The starting design was a nanobody (VHH) directed at a bacterial HicB family antitoxin from a type II toxin-antitoxin system.

Target sequence: MNFYTVILRKSQEYWVSLCLENGLVGQGNSPEEAIDRLQEAIASMEEIYQSDSDVYSGSISIQELHEFLTIEDQEEKTDVYELRKVYA

Starting nanobody: EVQLVESGGGLVKPGGSLRLSCAASGFSIKDYTLAWFRQAPGKEREFVSAILLIDRAFYVDSVKGRFTISRDNAKNSLYLQMNSLRAEDTAVYYCAANNTGDFREGAMDYWGQGTLVTVSS

Here is the predicted structure of the unmutated complex.
């Protein structure tokens, strides 16, 4: 059984999820909603991948992860993020 | 009211360049996945490029290396720099947005009206 490695952050009014294996994101009003949106995006990309493989991207880089963890955070409220396993 | 308005289309010779712009109003683009699609006469609308909120970009193979998608959150605008244009790039170009990270055509919540790009001698 395959799973994805997901990191979550809160961005003002939204939760944002990032899949480390493919760079796709989801957002929502809760961590669960952000994960649900991400799972929808992953499922959609799997369908596109069957017909157009150059749309699919590989794992994120450490630089991209650092950008995700620091970008546009104006509130300085936390340096703590959630890491989750998400089954497809 | 949410709006996406494209501009920058026009007539250009093969090998030339154009820069398309998409101005967003009614929402902040920093929270959205943004994409360009195009529709040639008599064809289905097809994906061209997308950019995620972490600035990771995706391209259809036929434009890779020639087109560059970018965004400017301060100006609330999306761009497509189109270089080395070919006749097959002739199409109406649309910008689109959603907040789910899915850049399939059917997943887009908002669409612009389109801007025509004609590549011809």
């Amino acid at each position: 059984m395959n799973f994805y490695t997901v990191i979550l952050r809160k961005s003002q009014e939204y939760w944002v999820s990032l899949c480390l294996e493919n760079g796709l994101v989801g957002q929502g009003n809760s961590p669960e909603e952000a994960i649900d949106r991400l799972q929808e995006a992953i499922a959609s990309m799997e369908e596109i991948y069957q017909s157009d493989s150059d749309v699919y991207s590989g794992s994120i880089s450490i630089q991209e992860l650092h950008e995700f963890l620091t970008i546009e955070d104006q509130e300085e409220k936390t340096d703590v993020y959630e890491l989750r396993k998400v089954y497809a | 009211e949410v709006q996406l308005v494209e501009s920058g289309g026009g007539l250009v010779k093969p090998g030339g360049s154009l820069r398309l712009s998409c101005a967003a109003s009614g929402f902040s683009i920093k929270d959205y996945t943004l994409a360009w699609f195009r529709q040639a006469p008599g064809k289905e609308r097809e994906f061209v490029s997308a950019i995620l909120l972490i600035d990771r970009a995706f391209y259809v193979d036929s434009v890779k290396g020639r087109f560059t998608i970018s965004r400017d959150n301060a100006k609330n605008s999306l761009y497509l720099q189109m270089n080395s244009l070919r006749a097959e790039d002739t199409a109406v170009y649309y910008c689109a947005a959603n907040n789910t990270g899915d850049f399939r055509e059917g997943a887009m919540d908002y669409w612009g009206q389109g801007t025509l790009v004609t590549v011809s001698s």

All structures and binding effects described here came from computation, not experiment. Residues are numbered sequentially along each chain, without an antibody numbering scheme.

The nanobody sat on the target mainly through CDR2 and CDR3. In CDR2, Leu52 and Leu53 lay on the target's strands, the former at Leu24 and the latter at Val16 and Val25, while Ile54 met target Phe68 and Phe58 met target Val55. Binder Arg56 hydrogen-bonded to the backbone of the target's loops and paired with its Glu64. In CDR3, Asn99 touched target Gln27, and the residues after it ran along the target helix bearing Arg37, Ser44 and Met45. CDR1 added contacts with target Tyr14 and Glu72. Each round was compared with the baseline, meaning the best design up to that point.

## Round 1: p.Arg56Ile

The CDR2 change p.Arg56Ile reduced predicted binding. Arginine had hydrogen-bonded to the backbone of target Asn22, Gly58 and Ser59, rested against Gly23 and Ile60, and formed a salt bridge with Glu64. Isoleucine could not be placed reliably, but its side chain has neither a charge nor hydrogen-bond donors, which probably accounted for the loss. Arg56 stayed.

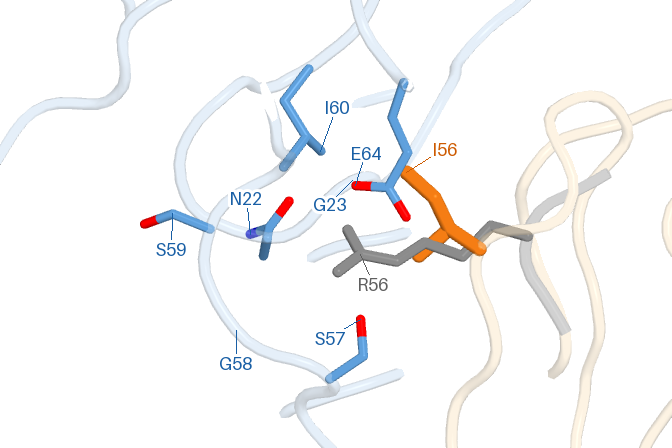
The p.Arg56Ile change, with the old side chain in gray, the new one in orange, and target residues including Asn22, Gly58, Ser59 and Glu64 in blue. Here and below, any dashes link polar atoms that lie close in one sampled model; some don't hold up in repeat predictions, and the text doesn't count them.

## Round 2: p.Leu53Lys

With p.Leu53Lys, also in CDR2, the nanobody was predicted to bind worse. Leucine had covered Val16 and Val25 on the target's strands. The lysine's position was uncertain, though a charged group would plausibly be costly to bury against these nonpolar residues. The change was dropped.

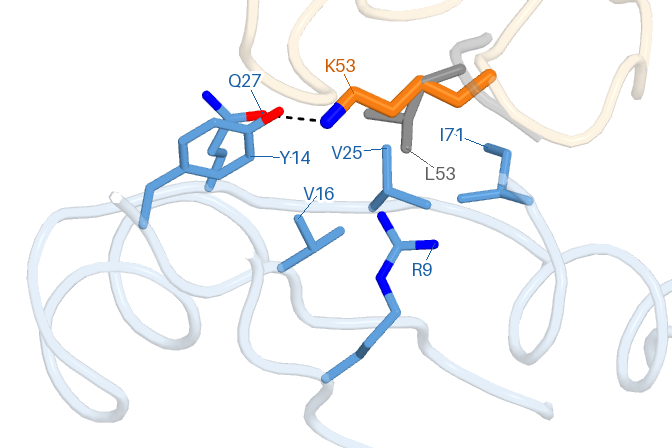
Binder p.Leu53Lys beside target Arg9, Tyr14, Val16 and Val25.

## Round 3: p.Leu53Phe

Predicted binding was essentially unchanged by p.Leu53Phe. Phenylalanine preserved the hydrophobic character of the residue facing target Val16 and Val25, which may be why it was tolerated, but there was no dependable picture of where the ring sat. The baseline kept leucine.

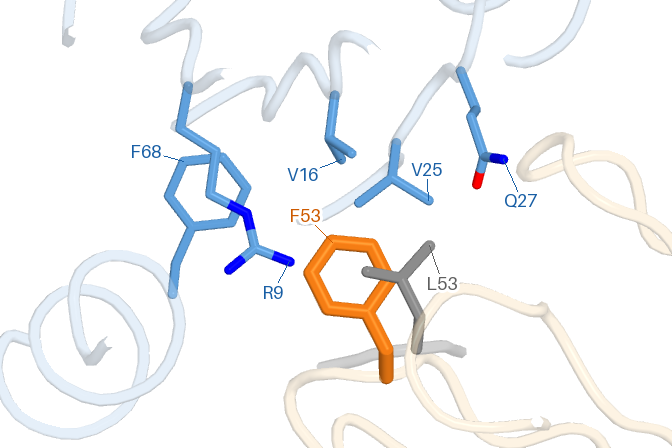
Binder p.Leu53Phe with target Val16, Val25, Gln27 and Phe68.

## Round 4: p.Arg104Tyr

In CDR3, p.Arg104Tyr improved predicted binding and became the new baseline. Arginine had leaned on target Ser44, whereas tyrosine lay against Ile48, a turn further along the same helix. An aromatic ring is a natural partner for an aliphatic side chain, so added hydrophobic contact may have supplied the gain in this background.

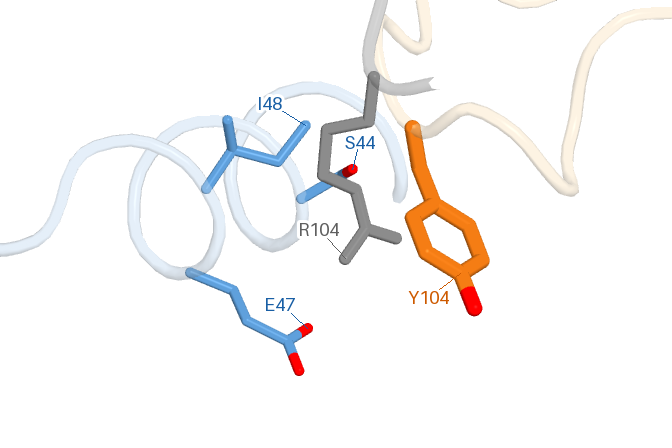
The p.Arg104Tyr site and target Ser44, Glu47 and Ile48.

## Round 5: p.Arg56Lys

The conservative change p.Arg56Lys was computed to be unfavorable and was not kept. In the baseline, Arg56 engaged target Ser57 as well as Glu64 and the backbone of Asn22, Gly58 and Ser59. Lysine had no well-defined placement. Since it retained the positive charge, the result suggested that the site also needed arginine's flat guanidinium group, which can donate hydrogen bonds across a wider span.

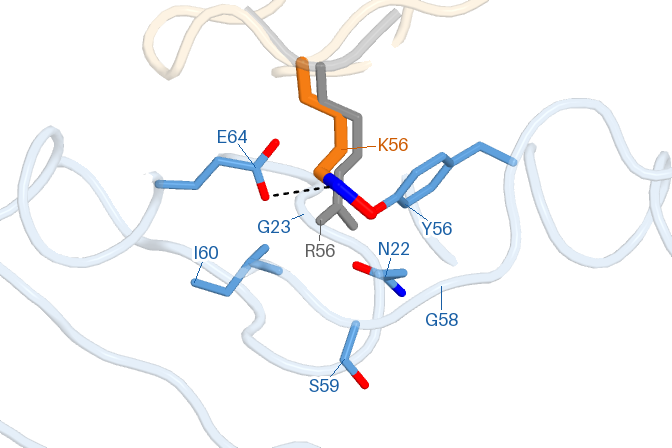
Target Asn22, Gly58, Ser59 and Glu64 around binder p.Arg56Lys.

## Round 6: p.Phe58Thr

The CDR2 change p.Phe58Thr left predicted affinity about the same. Phenylalanine had touched target Met45 and Val55, and the smaller threonine reached only Val55. Elsewhere, binder Leu52 left target Leu24, while binder Asp31 met target Val16 and binder Asn99 hydrogen-bonded to target Arg37. These shifts may have offset one another, and Phe58 was retained.

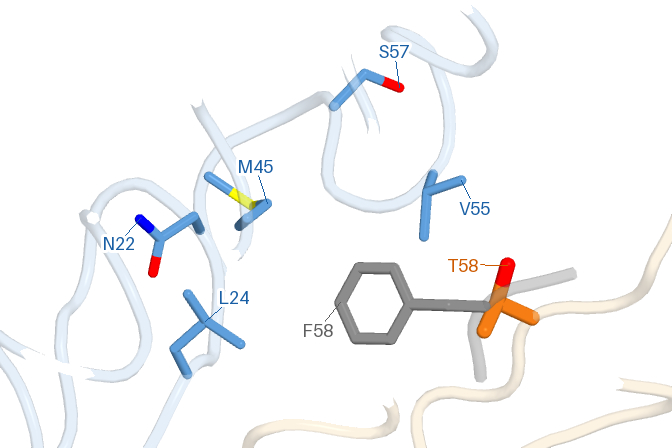
Binder p.Phe58Thr near target Leu24, Met45 and Val55.

## Round 7: p.Asn99Arg

In CDR3, p.Asn99Arg was computed to be roughly neutral. Asparagine had rested on target Gln27. Arginine lay against target Tyr14 and used its own backbone to hydrogen-bond to Gln27, and the binder's framework Phe47 picked up target Ile48. The added contacts brought no clear predicted benefit, so the baseline stood.

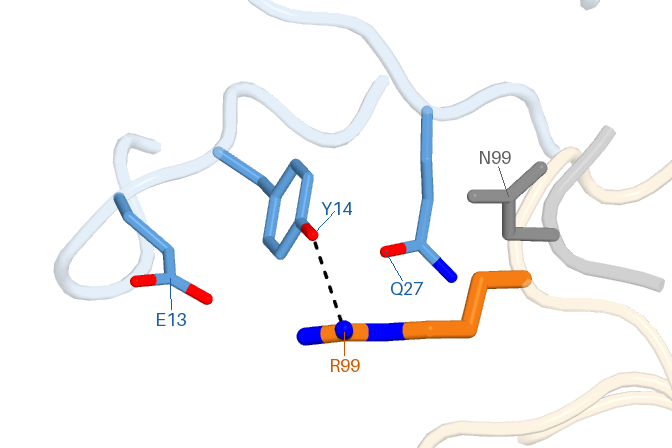
The p.Asn99Arg site with target Glu13, Tyr14 and Gln27.

## Round 8: p.Phe58Gln

Predicted binding stayed level with p.Phe58Gln, which was not carried forward. Glutamine gave up the ring's contact with target Met45 but remained against Val55, hydrogen-bonding to Ser53 and to the backbone of Asp54 and Val55. Among other adjustments, binder Phe103 also lost target Met45. Polar bonds to the target's loop apparently served about as well here as hydrophobic contact.

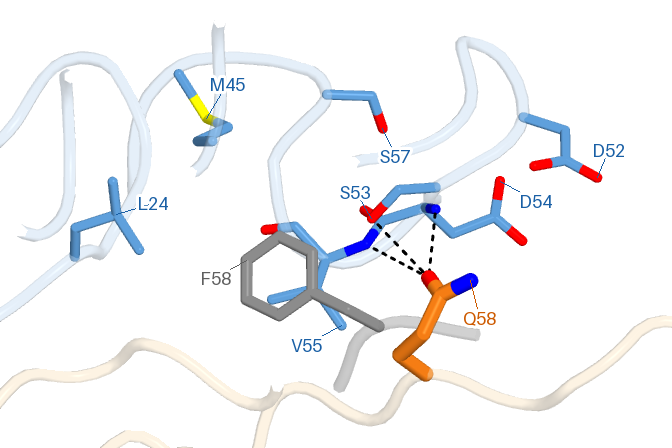
Binder p.Phe58Gln alongside target Met45, Ser53, Asp54 and Val55.

## Round 9: p.Leu53Ile

The change p.Leu53Ile was predicted to strengthen binding greatly, and it joined p.Arg104Tyr in the baseline. In the preceding baseline, leucine had faced target Val25, Phe68 and Ile71, whereas isoleucine settled onto the strand residues Val16 and Gln27. Binder Ile54 took over target Val25, binder Phe103 reached target Ile48, and binder Thr100 formed a backbone-to-backbone hydrogen bond with target Gln27.

Leucine and isoleucine are the same size but branch at different carbons. The gain therefore probably came from shape, with a closer fit on the strands helping to seat both CDR2 and CDR3.

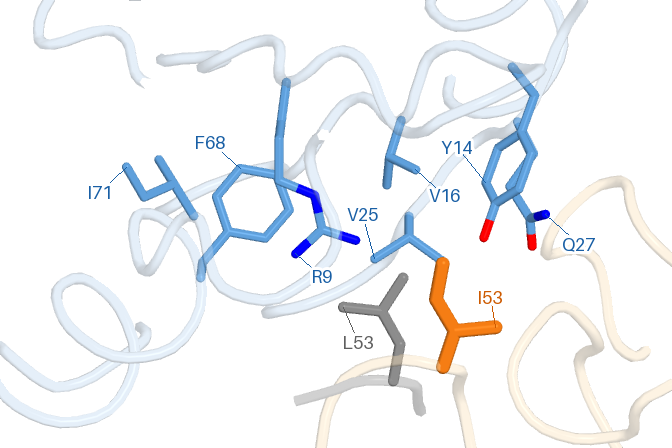
Binder p.Leu53Ile among target Val16, Val25, Gln27, Phe68 and Ile71.

## Round 10: p.Arg56Glu

Predicted affinity was far lower after the charge reversal p.Arg56Glu. Glutamate kept only the contact with target Gly23, losing Ile60, the hydrogen bonds to the loop backbone and the salt bridge with Glu64. A carboxylate cannot donate hydrogen bonds to backbone carbonyls and would be expected to repel target Glu64. The baseline kept arginine.

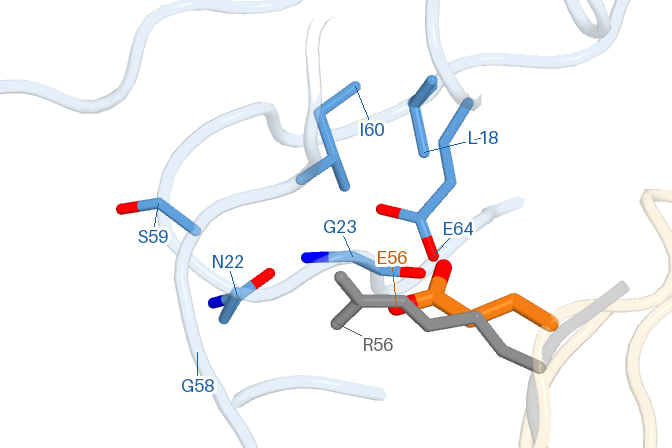
The p.Arg56Glu site with target Asn22, Gly23, Ile60 and Glu64.

## Round 11: p.Phe103Leu

The nanobody carrying p.Phe103Leu in CDR3 was predicted to bind about as well as the baseline. Phenylalanine had lain against target Leu24 and Ile48, while leucine only grazed Met45. The ring's contacts thus seemed dispensable, at least with another hydrophobic residue in its place. Phe103 remained.

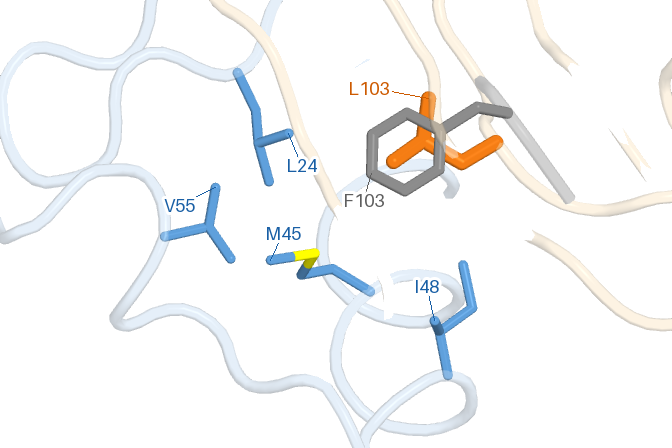
Target Leu24, Met45, Ile48 and Val55 around binder p.Phe103Leu.

## Round 12: p.Asn99Tyr

The change p.Asn99Tyr was predicted to weaken binding and was set aside. Tyrosine kept the hydrogen bond from its backbone to target Gln27 and added contact with target Tyr14. However, binder Asp31 lost its own contact with that tyrosine, and binder Ile53 came away from target Gln27. The rigid ring may have displaced more useful interactions, although the flexible arginine had been tolerated here in an earlier baseline.

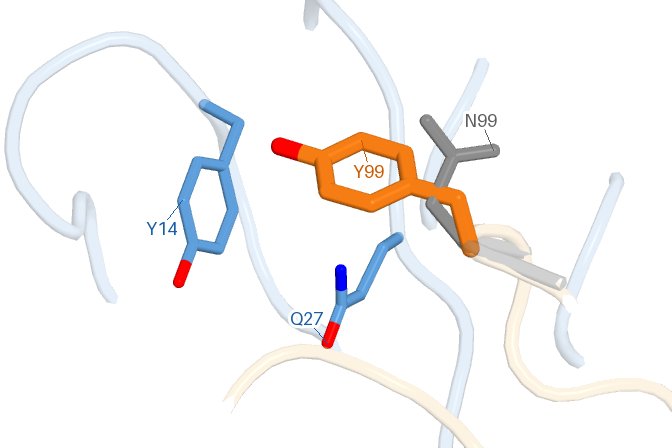
Binder p.Asn99Tyr next to target Tyr14 and Gln27.

## Round 13: p.Ile53Val

Predicted binding was sharply reduced by p.Ile53Val. Valine, one carbon smaller, touched target Val25 in place of Val16 and Gln27. Binder Ile54 lost target Val25, and the backbone of binder Asn99 lost its bond to target Gln27. A new salt bridge from binder Asp31 to target Arg9 did not make up the difference. Branching near the backbone seemed insufficient without the reach of isoleucine, which was retained.

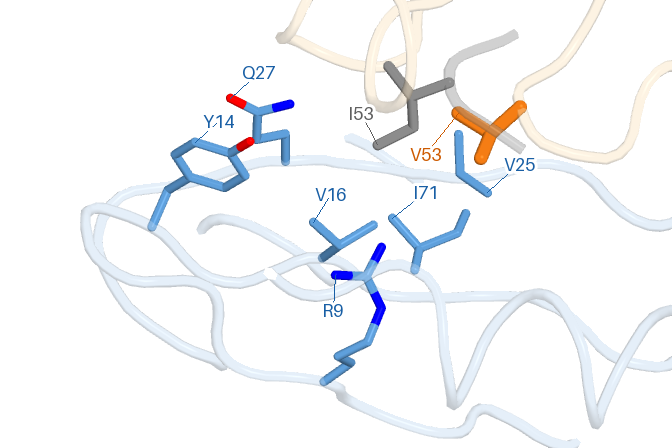
The p.Ile53Val site with target Arg9, Val16, Val25 and Gln27.

## Round 14: p.Ile53Tyr

At the same position, p.Ile53Tyr was computed to be strongly unfavorable and was discarded. Tyrosine still met target Val16 but no longer Gln27. That small difference in contacts did not fully explain so large an effect, though a long, flat ring with a polar tip may fit poorly where isoleucine sat.

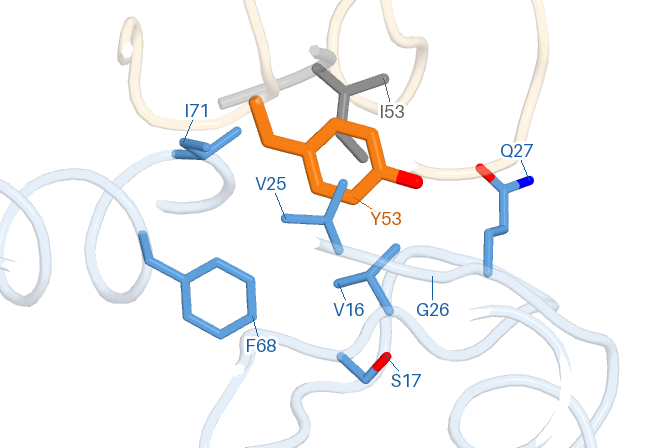
Binder p.Ile53Tyr with target Val16, Val25, Gln27 and Phe68.

## Round 15: p.Tyr104His

With p.Tyr104His, the nanobody was predicted to bind much worse, so Tyr104 stayed. By this stage tyrosine only brushed target Ser44. Histidine hydrogen-bonded to that serine, but the nanobody shifted on the target. Binder Ile53 lost target Val16 and Gln27, and binder Ile54 lost target Val25, while CDR1 gained salt bridges to target Arg9 and Glu72. The penalty probably reflected the unseating of CDR2, though the contacts did not reveal why histidine would cause it.

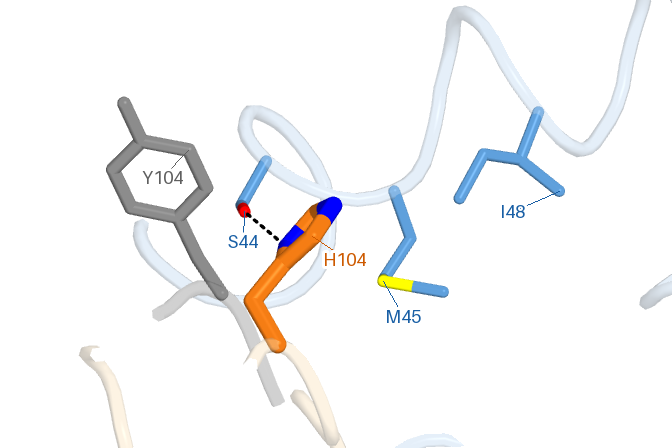
Binder p.Tyr104His beside target Ser44, Met45 and Ile48.

## Round 16: p.Tyr59Ser

The CDR2 change p.Tyr59Ser made no appreciable difference to predicted binding and was not adopted. Tyrosine had made only glancing contact with target Asp54, so its ring probably contributed little. Serine hydrogen-bonded to target Tyr49 through its own backbone. Nearby, binder Asp61 merely exchanged one like-charged neighbor on the target, Asp54, for another, Asp52.

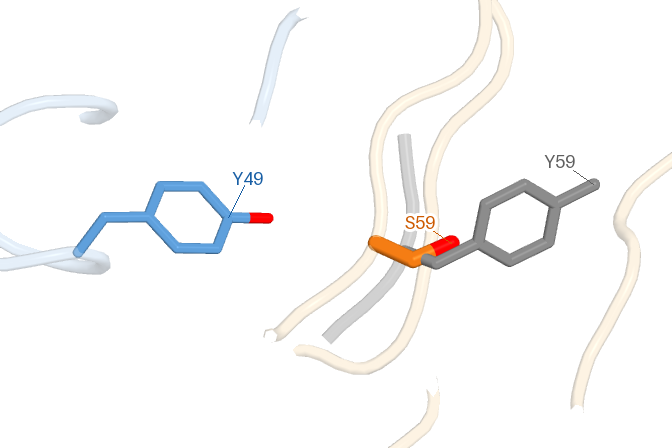
The p.Tyr59Ser site and target Tyr49.

## Round 17: p.Leu52Asn

Predicted affinity was higher with the CDR2 change p.Leu52Asn, which entered the baseline. Leucine had lain across target Leu24 and Val25. Asparagine stayed against Val25 and added a hydrogen bond to the backbone of target Gly23. Binder Ile54 also reached target Leu18, and binder Asp61 moved clear of target Asp54, although binder Arg56 gave up target Asn22 and Gly23. An amide is well suited to pairing with exposed strand backbone, which plausibly contributed to the gain.

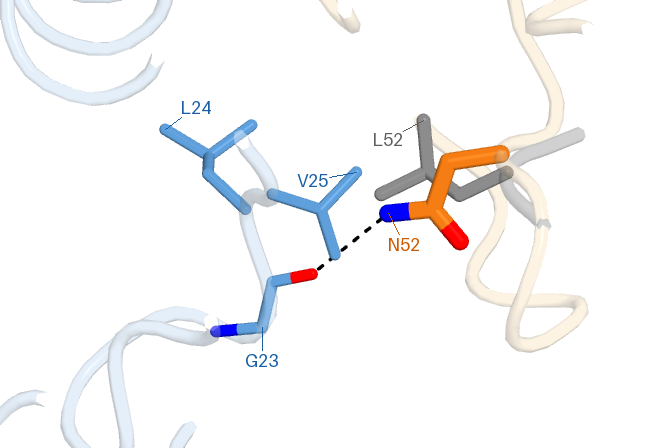
Binder p.Leu52Asn with target Gly23, Leu24 and Val25.

## Round 18: p.Tyr104Arg

The reversion p.Tyr104Arg left predicted binding about unchanged, and the baseline kept tyrosine. Where tyrosine had skimmed target Ser44, arginine lay along Ser44 and Glu47 and formed salt bridges with Glu40 and Glu47. Hydrogen bonds from binder Asn99 to target Gln27 and from binder Asp102 to target Ser44 were lost, perhaps cancelling the benefit. Tyrosine's advantage in round 4 therefore appeared to depend on the rest of the interface.

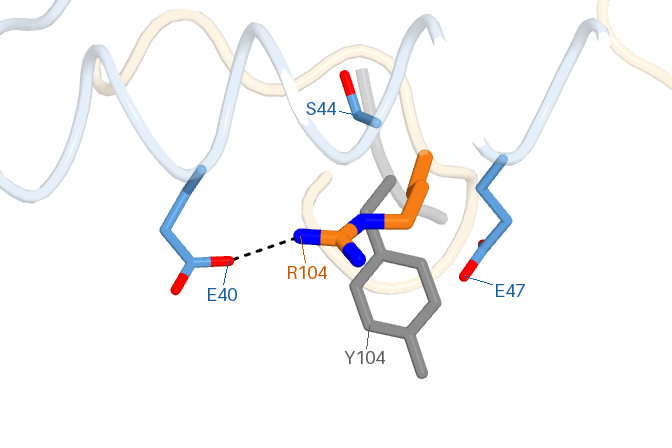
Target Glu40, Ser44 and Glu47 around binder p.Tyr104Arg.

## The final design and what the predictions favor

The best design overall was p.Leu52Asn/p.Leu53Ile/p.Arg104Tyr, which was predicted to bind far better than the start and had a confidently modelled interface.

Final nanobody: EVQLVESGGGLVKPGGSLRLSCAASGFSIKDYTLAWFRQAPGKEREFVSAINIIDRAFYVDSVKGRFTISRDNAKNSLYLQMNSLRAEDTAVYYCAANNTGDFYEGAMDYWGQGTLVTVSS

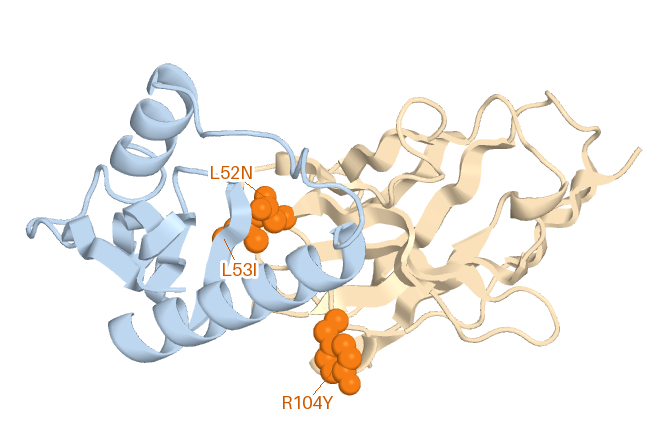
The whole final complex, with the target in pale blue, the binder in pale orange and the side chains that differ from the start as orange spheres.

The predictions favored a binder anchored through CDR2. Position 53 needed isoleucine against target Val16 and Gln27, and even leucine and valine fell far short. Position 56 needed arginine, which both paired with target Glu64 and hydrogen-bonded to the target backbone from Ser57 to Ser59. At position 52, asparagine bonded to target Gly23 was preferred over leucine. Binder Ile54 covered target Leu18, Val25 and Phe68, and the backbone of binder Thr100 paired with target Gln27, but neither position was varied.

Binder positions 58, 59 and 103 tolerated the smaller residues tried, and position 104 accepted tyrosine or arginine in the final background. The predictions argued against lysine or tyrosine at 53, isoleucine, lysine and especially glutamate at 56, tyrosine at 99 and histidine at 104. Overall, they favored preserving the close fit of CDR2 on the target's strands and loops over adding salt bridges elsewhere.